# Substitutions in a minibinder against a Bacteroidota response regulator

The target is a response regulator from Bacteroidota.

Target sequence: MSKNVFLIDDDGVLRLMVERMMRRIDNSLVFFPCENGRIGLEKLNDHLEDDAESIILLDLNMPVLDGWGFLEAMQASQWSTSANITLYILSSSTDKSDIERAGQYACVKKFYHKPLSNQDFNKILEAS

Starting minibinder: SRAAARERLRMIRFIFRKYIESIASLIAPSVTRKLERLFRQGDRVDPLELARQFERALAPYAEKIAGQRKIFYEMLDVAL

The two are predicted to dock like this:
């Protein structure tokens, strides 16, 4: 059964890299590359009725709508009917305050520091 | 195709840059400057040869950077 991956990060090269690494583990994944948080919300809303498992990989620093703005909007939405969504933060930040702030969002499953290893992606795909 | 080749080159350059960034705090500043010089001059060098040049410069740090080195080769593998 294929899973949807919403790859929300403004770095186009990083999005391609992550997609290739994850496809090596599971070549049936369906990717939705999103260059900012606003596009991420739009793509997610377009797939609300999809019964497939959805993984959100969310960068924090983005133009237009950043990762924090995305988390606020997601929290304010009626996503409680979408029990098949799992969200991970992927960030270059080493700031302890970012980790603490992320912990305030119940929807955040785990905070990963970029770059991620094959083992990290295996864990993400196994937990979902 | 030419578009695919350009994309692969951008990925390879991204990988080397991220590697330098990930290890900069673990190595001597003079070694960081050497890696940056190799990277700048390596635009016309085979990526595997550039990786070998990096390995030579980083040999004294092998144990210290083992985790970052593993991720670097994992990323390089999907780009090649």

Every verdict on binding here is computed from a predicted structure, with neither structures nor outcomes measured.

## Variant 1: p.Glu74Asn

Asparagine at binder position 74, in helix 4, makes the modelled interaction much weaker. The original glutamate rests against target Asn118 and hydrogen-bonds to its backbone. The shorter amide may not reach that far, and the starting design remains the current lead.

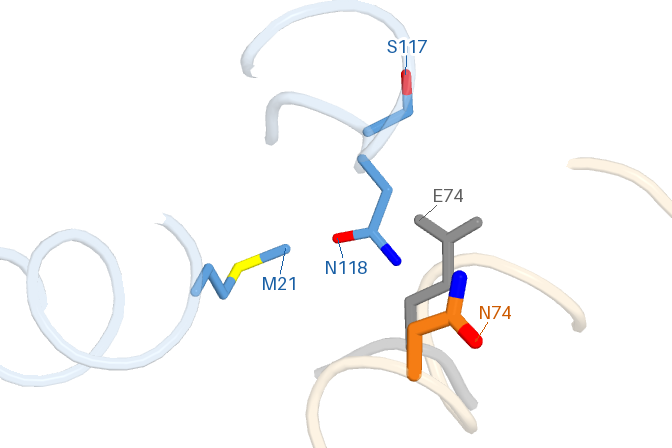
The p.Glu74Asn site, with the old side chain gray, the new one orange, and target Met21, Ser117 and Asn118 blue. Only one of the repeated predictions is pictured each time, with dashes for its possible hydrogen bonds; a bond that most other predictions lack is treated as absent in the text.

## Variant 2: p.Ile15Gln

With glutamine replacing Ile15 in helix 1, the design ranks far lower. Isoleucine lies against target Met17, where a polar amide is probably costly to bury.

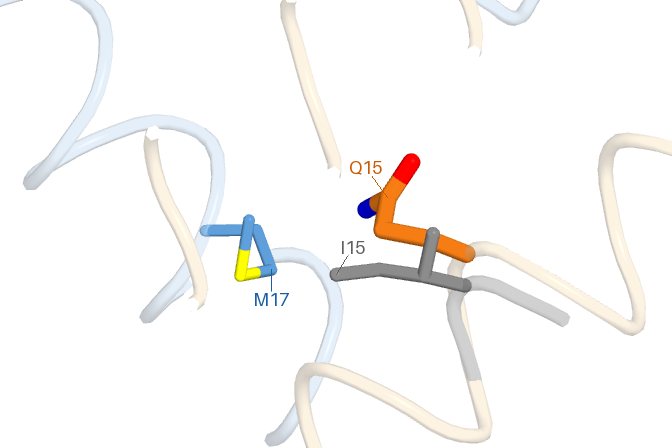
The p.Ile15Gln site beside target Met17.

## Variant 3: p.Ile15Thr, p.Ile71Val and p.Glu74Leu

Under these three substitutions, the modelled interface deteriorates sharply. Smaller side chains replace Ile15, which meets target Met17, and Ile71, which meets target Pro115 and Ser117. Leucine also lacks the hydrogen-bonding group of binder Glu74. Any of these changes could contribute.

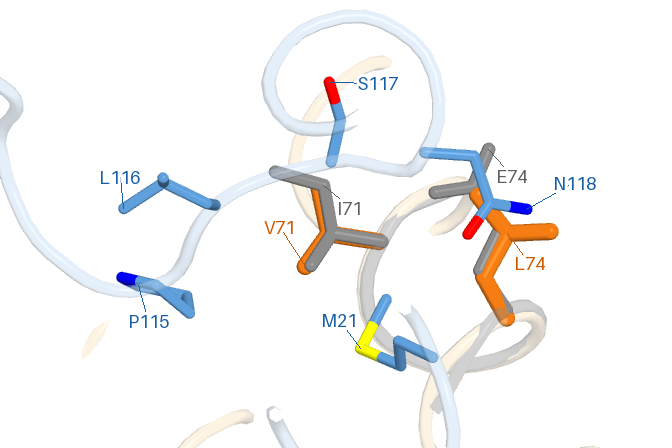
Substitutions p.Glu74Leu and p.Ile71Val, overlaid on the earlier pose near target Pro115, Ser117 and Asn118.

## Variant 4: p.Arg10Lys, p.Phe14Leu and p.Glu74Arg

This combination is much less likely to bind, by the model. In the current lead, Arg10 only grazes target Val13, while Phe14 covers target Val13 and Leu14. Losing that ring and reversing the charge at position 74 are both plausible causes.

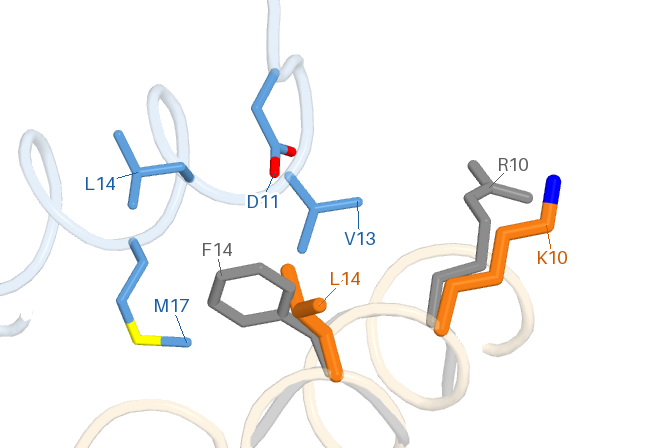
Substitutions p.Phe14Leu and p.Arg10Lys, overlaid on the earlier pose near target Val13 and Leu14.

## Variant 5: p.Ile71Thr, p.Met75Leu and p.Val78Asp

Changing these helix 4 residues together weakens the modelled interaction greatly. Binder Met75 and Val78 both contact target Met17 and Met21, and binder Ile71 touches target Pro115. Adding a hydroxyl and a charge to this nonpolar face probably disrupts it, though the individual effects cannot be separated.

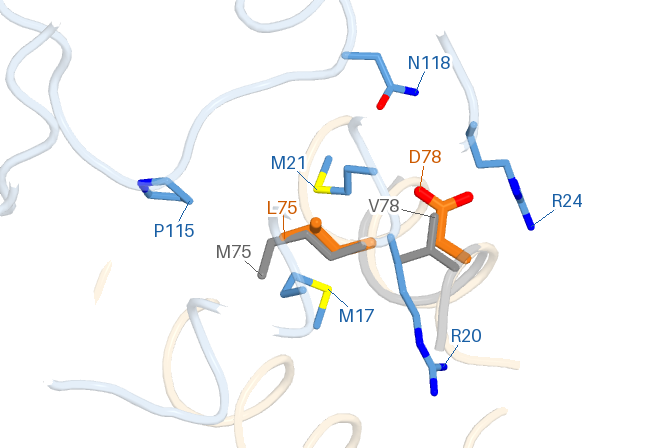
Substitutions p.Val78Asp and p.Met75Leu, overlaid on the earlier pose near target Met17, Arg20, Met21 and Arg24.

## Variant 6: p.Val78Glu

Glutamate at position 78, on its own, ranks far below the current lead. Valine sits among target Met17, Arg20, Met21 and Arg24. Although the arginines might seem to invite an acid, the result suggests that their aliphatic stems join the methionines to form a hydrophobic site.

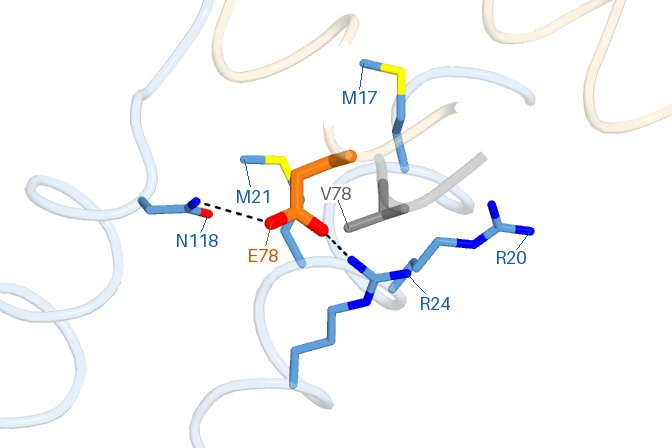
The p.Val78Glu site among target Met17, Arg20, Met21 and Arg24.

## Variant 7: p.Met11Leu

When leucine replaces Met11 in helix 1, the modelled interface improves. Both side chains contact target Leu16, Met17 and Arg20, so the contacts alone do not explain the gain. Leucine is less flexible and may lose less freedom on burial. This variant becomes the current lead.

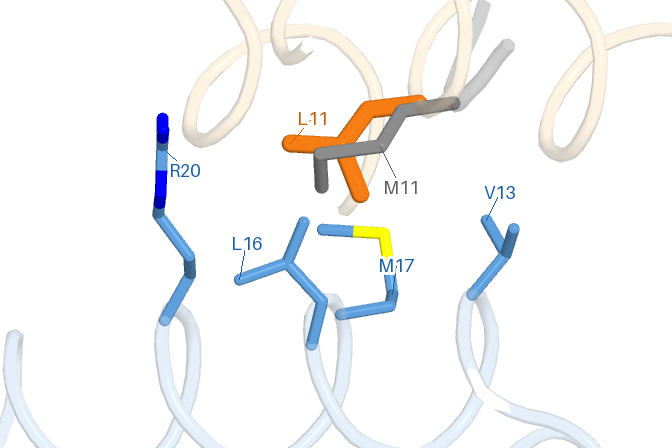
The p.Met11Leu site with target Val13, Leu16, Met17 and Arg20.

## Variant 8: p.Leu11Trp

Tryptophan at the same position makes binding far less likely, by the model, and the binder can no longer be placed reliably. The indole is probably too large for the space leucine fills between target Leu16, Met17 and Arg20.

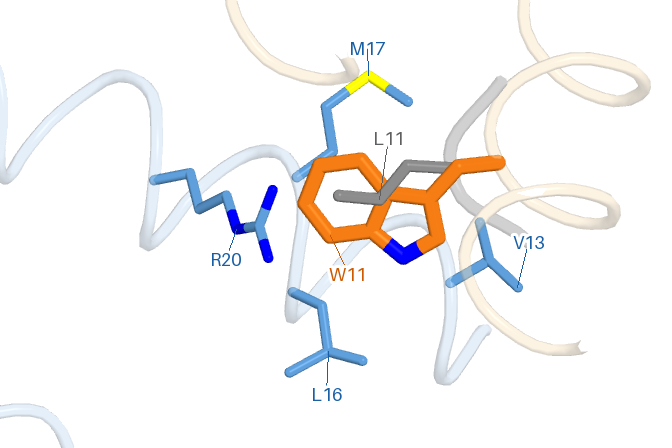
The p.Leu11Trp site with target Val13, Leu16, Met17 and Arg20.

## Variant 9: p.Arg10Ala, p.Lys18Thr and p.Ala79Leu

The modelled interaction gets stronger with these substitutions, and all three are carried forward. In helix 1, Ala10 settles against target Val13, which arginine only brushed. Binder Thr18 meets target Pro115, whereas lysine made only a marginal contact with target Asp11.

In helix 4, Leu79 has no consistent partner, and Asp77 loses its salt bridge to target Arg24. The new nonpolar contacts may outweigh that loss, but no single substitution can be credited.

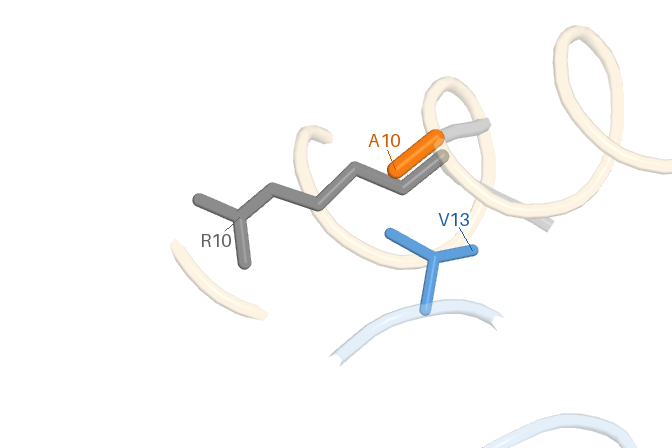
The p.Arg10Ala site beside target Val13.

## Variant 10: p.Leu11Asp, p.Arg17Leu and p.Glu74His

This variant ranks far below the current lead. Aspartate brings charge to the site where leucine meets target Leu16 and Met17, and histidine may fail to preserve the hydrogen bond to target Asn118. Binder Arg17, which only skims target Asp11, has less contact to lose.

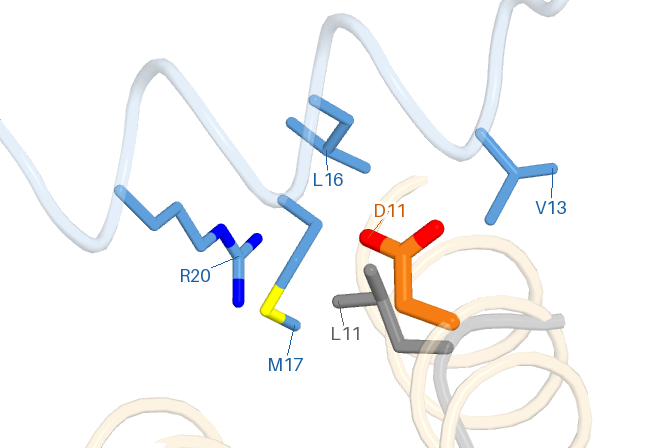
Substitution p.Leu11Asp, overlaid on the earlier pose near target Leu16, Met17 and Arg20.

## Variant 11: p.Phe14Leu, p.Glu74Thr and p.Asp77Ala

Together these changes cause the modelled interface to deteriorate severely. They remove the ring covering target Val13, Leu14 and Met17, along with the carboxylate reaching target Asn118. Binder Asp77 is only loosely in touch with target Arg24, so its loss may matter less.

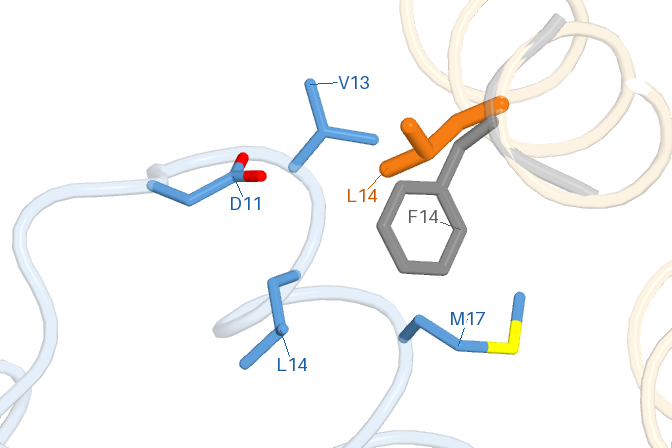
Substitution p.Phe14Leu, overlaid on the earlier pose near target Val13, Leu14 and Met17.

## Variant 12: p.Ile15Ala, p.Gly42Val and p.Asp77Glu

With this set the design ranks higher and becomes the current lead. Binder Glu77, one methylene longer than aspartate, lies along target Arg24 and restores the salt bridge. Binder Ala15 keeps little contact with target Met17, and Val42 in helix 2 makes no lasting contact with the target.

Elsewhere on the binder, Ile71 gains target Leu116, Met75 gains target Pro115, and Val78 exchanges target Met17 for Arg24. Helix 4 may be seated better, although which substitution is responsible remains unresolved.

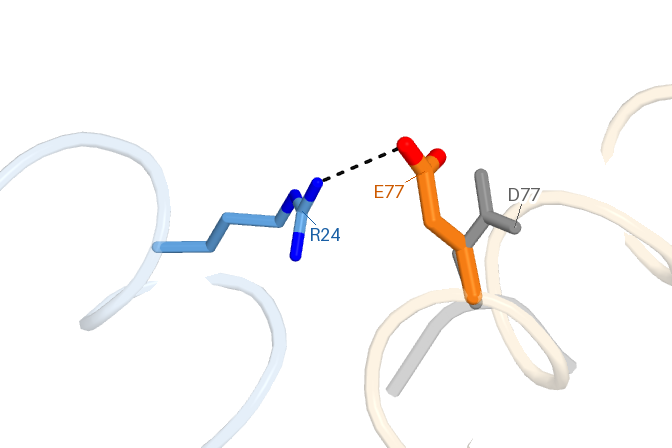
The p.Asp77Glu site beside target Arg24.

## Variant 13: p.Leu11Ile, p.Ala15Tyr and p.Glu74Phe

A much weaker modelled interaction follows these substitutions. Isoleucine branches closer to the backbone than leucine and may fit less well against target Val13, Leu16, Met17 and Arg20. Tyrosine could crowd target Met17, and the phenylalanine ring cannot replace the hydrogen bond to target Asn118.

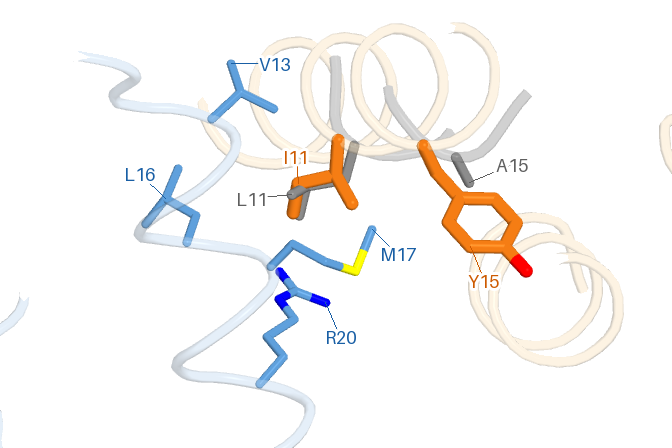
Substitutions p.Leu11Ile and p.Ala15Tyr, overlaid on the earlier pose near target Val13, Leu16, Met17 and Arg20.

## Variant 14: p.Met75Gln

Glutamine at position 75 leaves the ranking essentially unchanged. It keeps methionine's contacts with target Met17 and Met21 but loses target Pro115. Its similar length and unbranched stem may explain the tolerance. The current lead retains Met75.

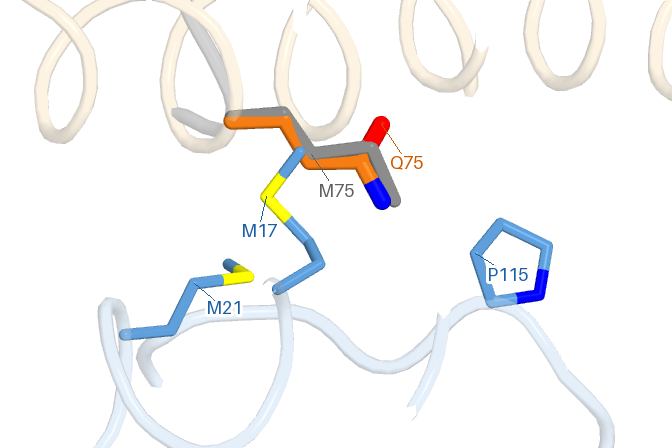
The p.Met75Gln site with target Met17, Met21 and Pro115.

## Variant 15: p.Phe14Asp

Aspartate in place of binder Phe14 leaves the design far less likely to bind, by the model. The ring spans target Val13, Leu14 and Met17. A small carboxylate probably covers little of this hydrophobic patch and would have to shed water to approach it.

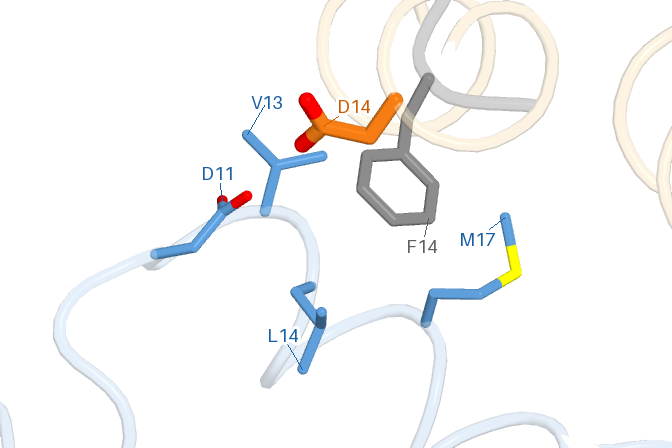
Substitution p.Phe14Asp, overlaid on the earlier pose near target Asp11, Val13, Leu14 and Met17.

## Variant 16: p.Leu11Val, p.Ile71Tyr and p.Glu74Ser

The modelled interface deteriorates greatly with this combination. Valine may underfill the site beside target Leu16, while tyrosine may be too bulky where isoleucine follows the target loop from Pro115 to Ser117. Serine is probably too short to reach target Asn118.

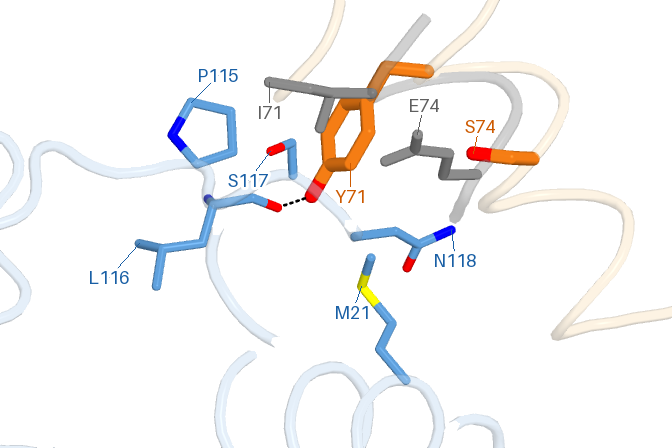
Substitutions p.Ile71Tyr and p.Glu74Ser near target Pro115, Leu116, Ser117 and Asn118.

## Variant 17: p.Glu7Asp, p.Phe14Ser and p.Val78Ile

These substitutions send the design far down the ranking. Shortening binder Glu7 may strain its salt bridge to target Arg20, and serine removes the ring over target Val13, Leu14 and Met17. Isoleucine adds bulk among target Arg20, Met21 and Arg24, but its own effect is not isolated.

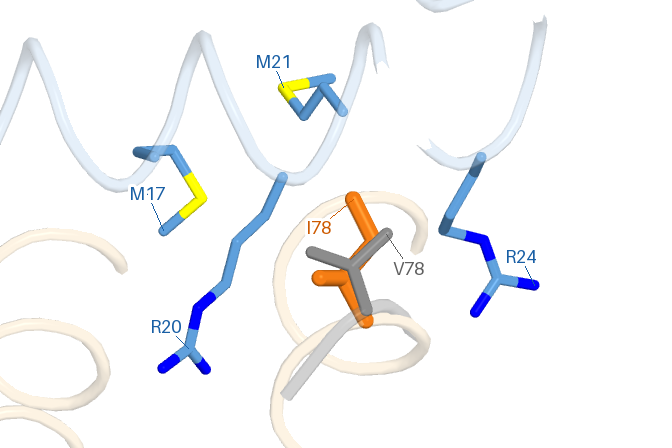
The p.Val78Ile site among target Met17, Arg20, Met21 and Arg24.

## The final design and what the target wants

Variant 12 is the best overall and ranks far above the start. It carries p.Arg10Ala, p.Met11Leu, p.Ile15Ala, p.Lys18Thr, p.Gly42Val, p.Asp77Glu and p.Ala79Leu. Its interface is predicted with confidence, and here binder Leu79 contacts target Met17 and Arg20.

Final sequence: SRAAARERLALIRFAFRTYIESIASLIAPSVTRKLERLFRQVDRVDPLELARQFERALAPYAEKIAGQRKIFYEMLEVLL

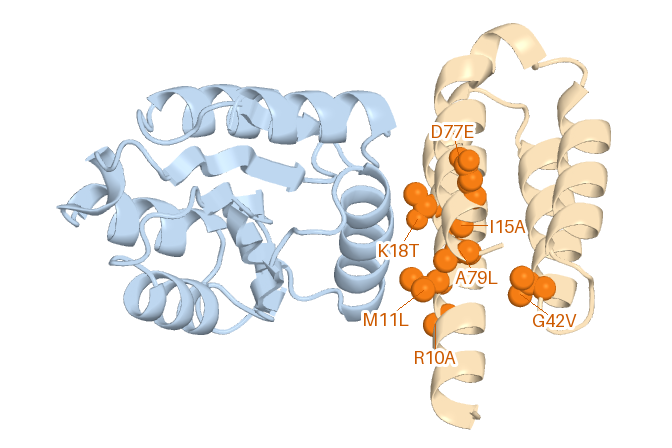
The final complex, with the target pale blue, the binder pale orange, and side chains that differ from the start as orange spheres.

The predictions favor a hydrophobic face on binder helices 1 and 4 that covers target Val13, Leu14, Leu16, Met17 and Met21. On the binder, this means leucine at 11, phenylalanine at 14 and a compact valine at 78, while 75 accepts methionine or glutamine. Binder Ile71 and Thr18 extend the face to the target loop around Pro115.

Long acidic side chains supply the polar contacts: binder Glu7 pairs with target Arg20, binder Glu77 with target Arg24, and binder Glu74 with the backbone of target Asn118. Every variant that replaces Glu74 ranks far lower, though only asparagine is tested alone. Support for binder Ala10, Ala15, Thr18, Glu77 and Leu79 comes only from combinations.

The predictions disfavor acids at binder positions 14 and 78, tryptophan at 11, glutamine at 15 and asparagine at 74. They suggest matching the size of each hydrophobic site and keeping charge out of it, even when a target arginine lies close by.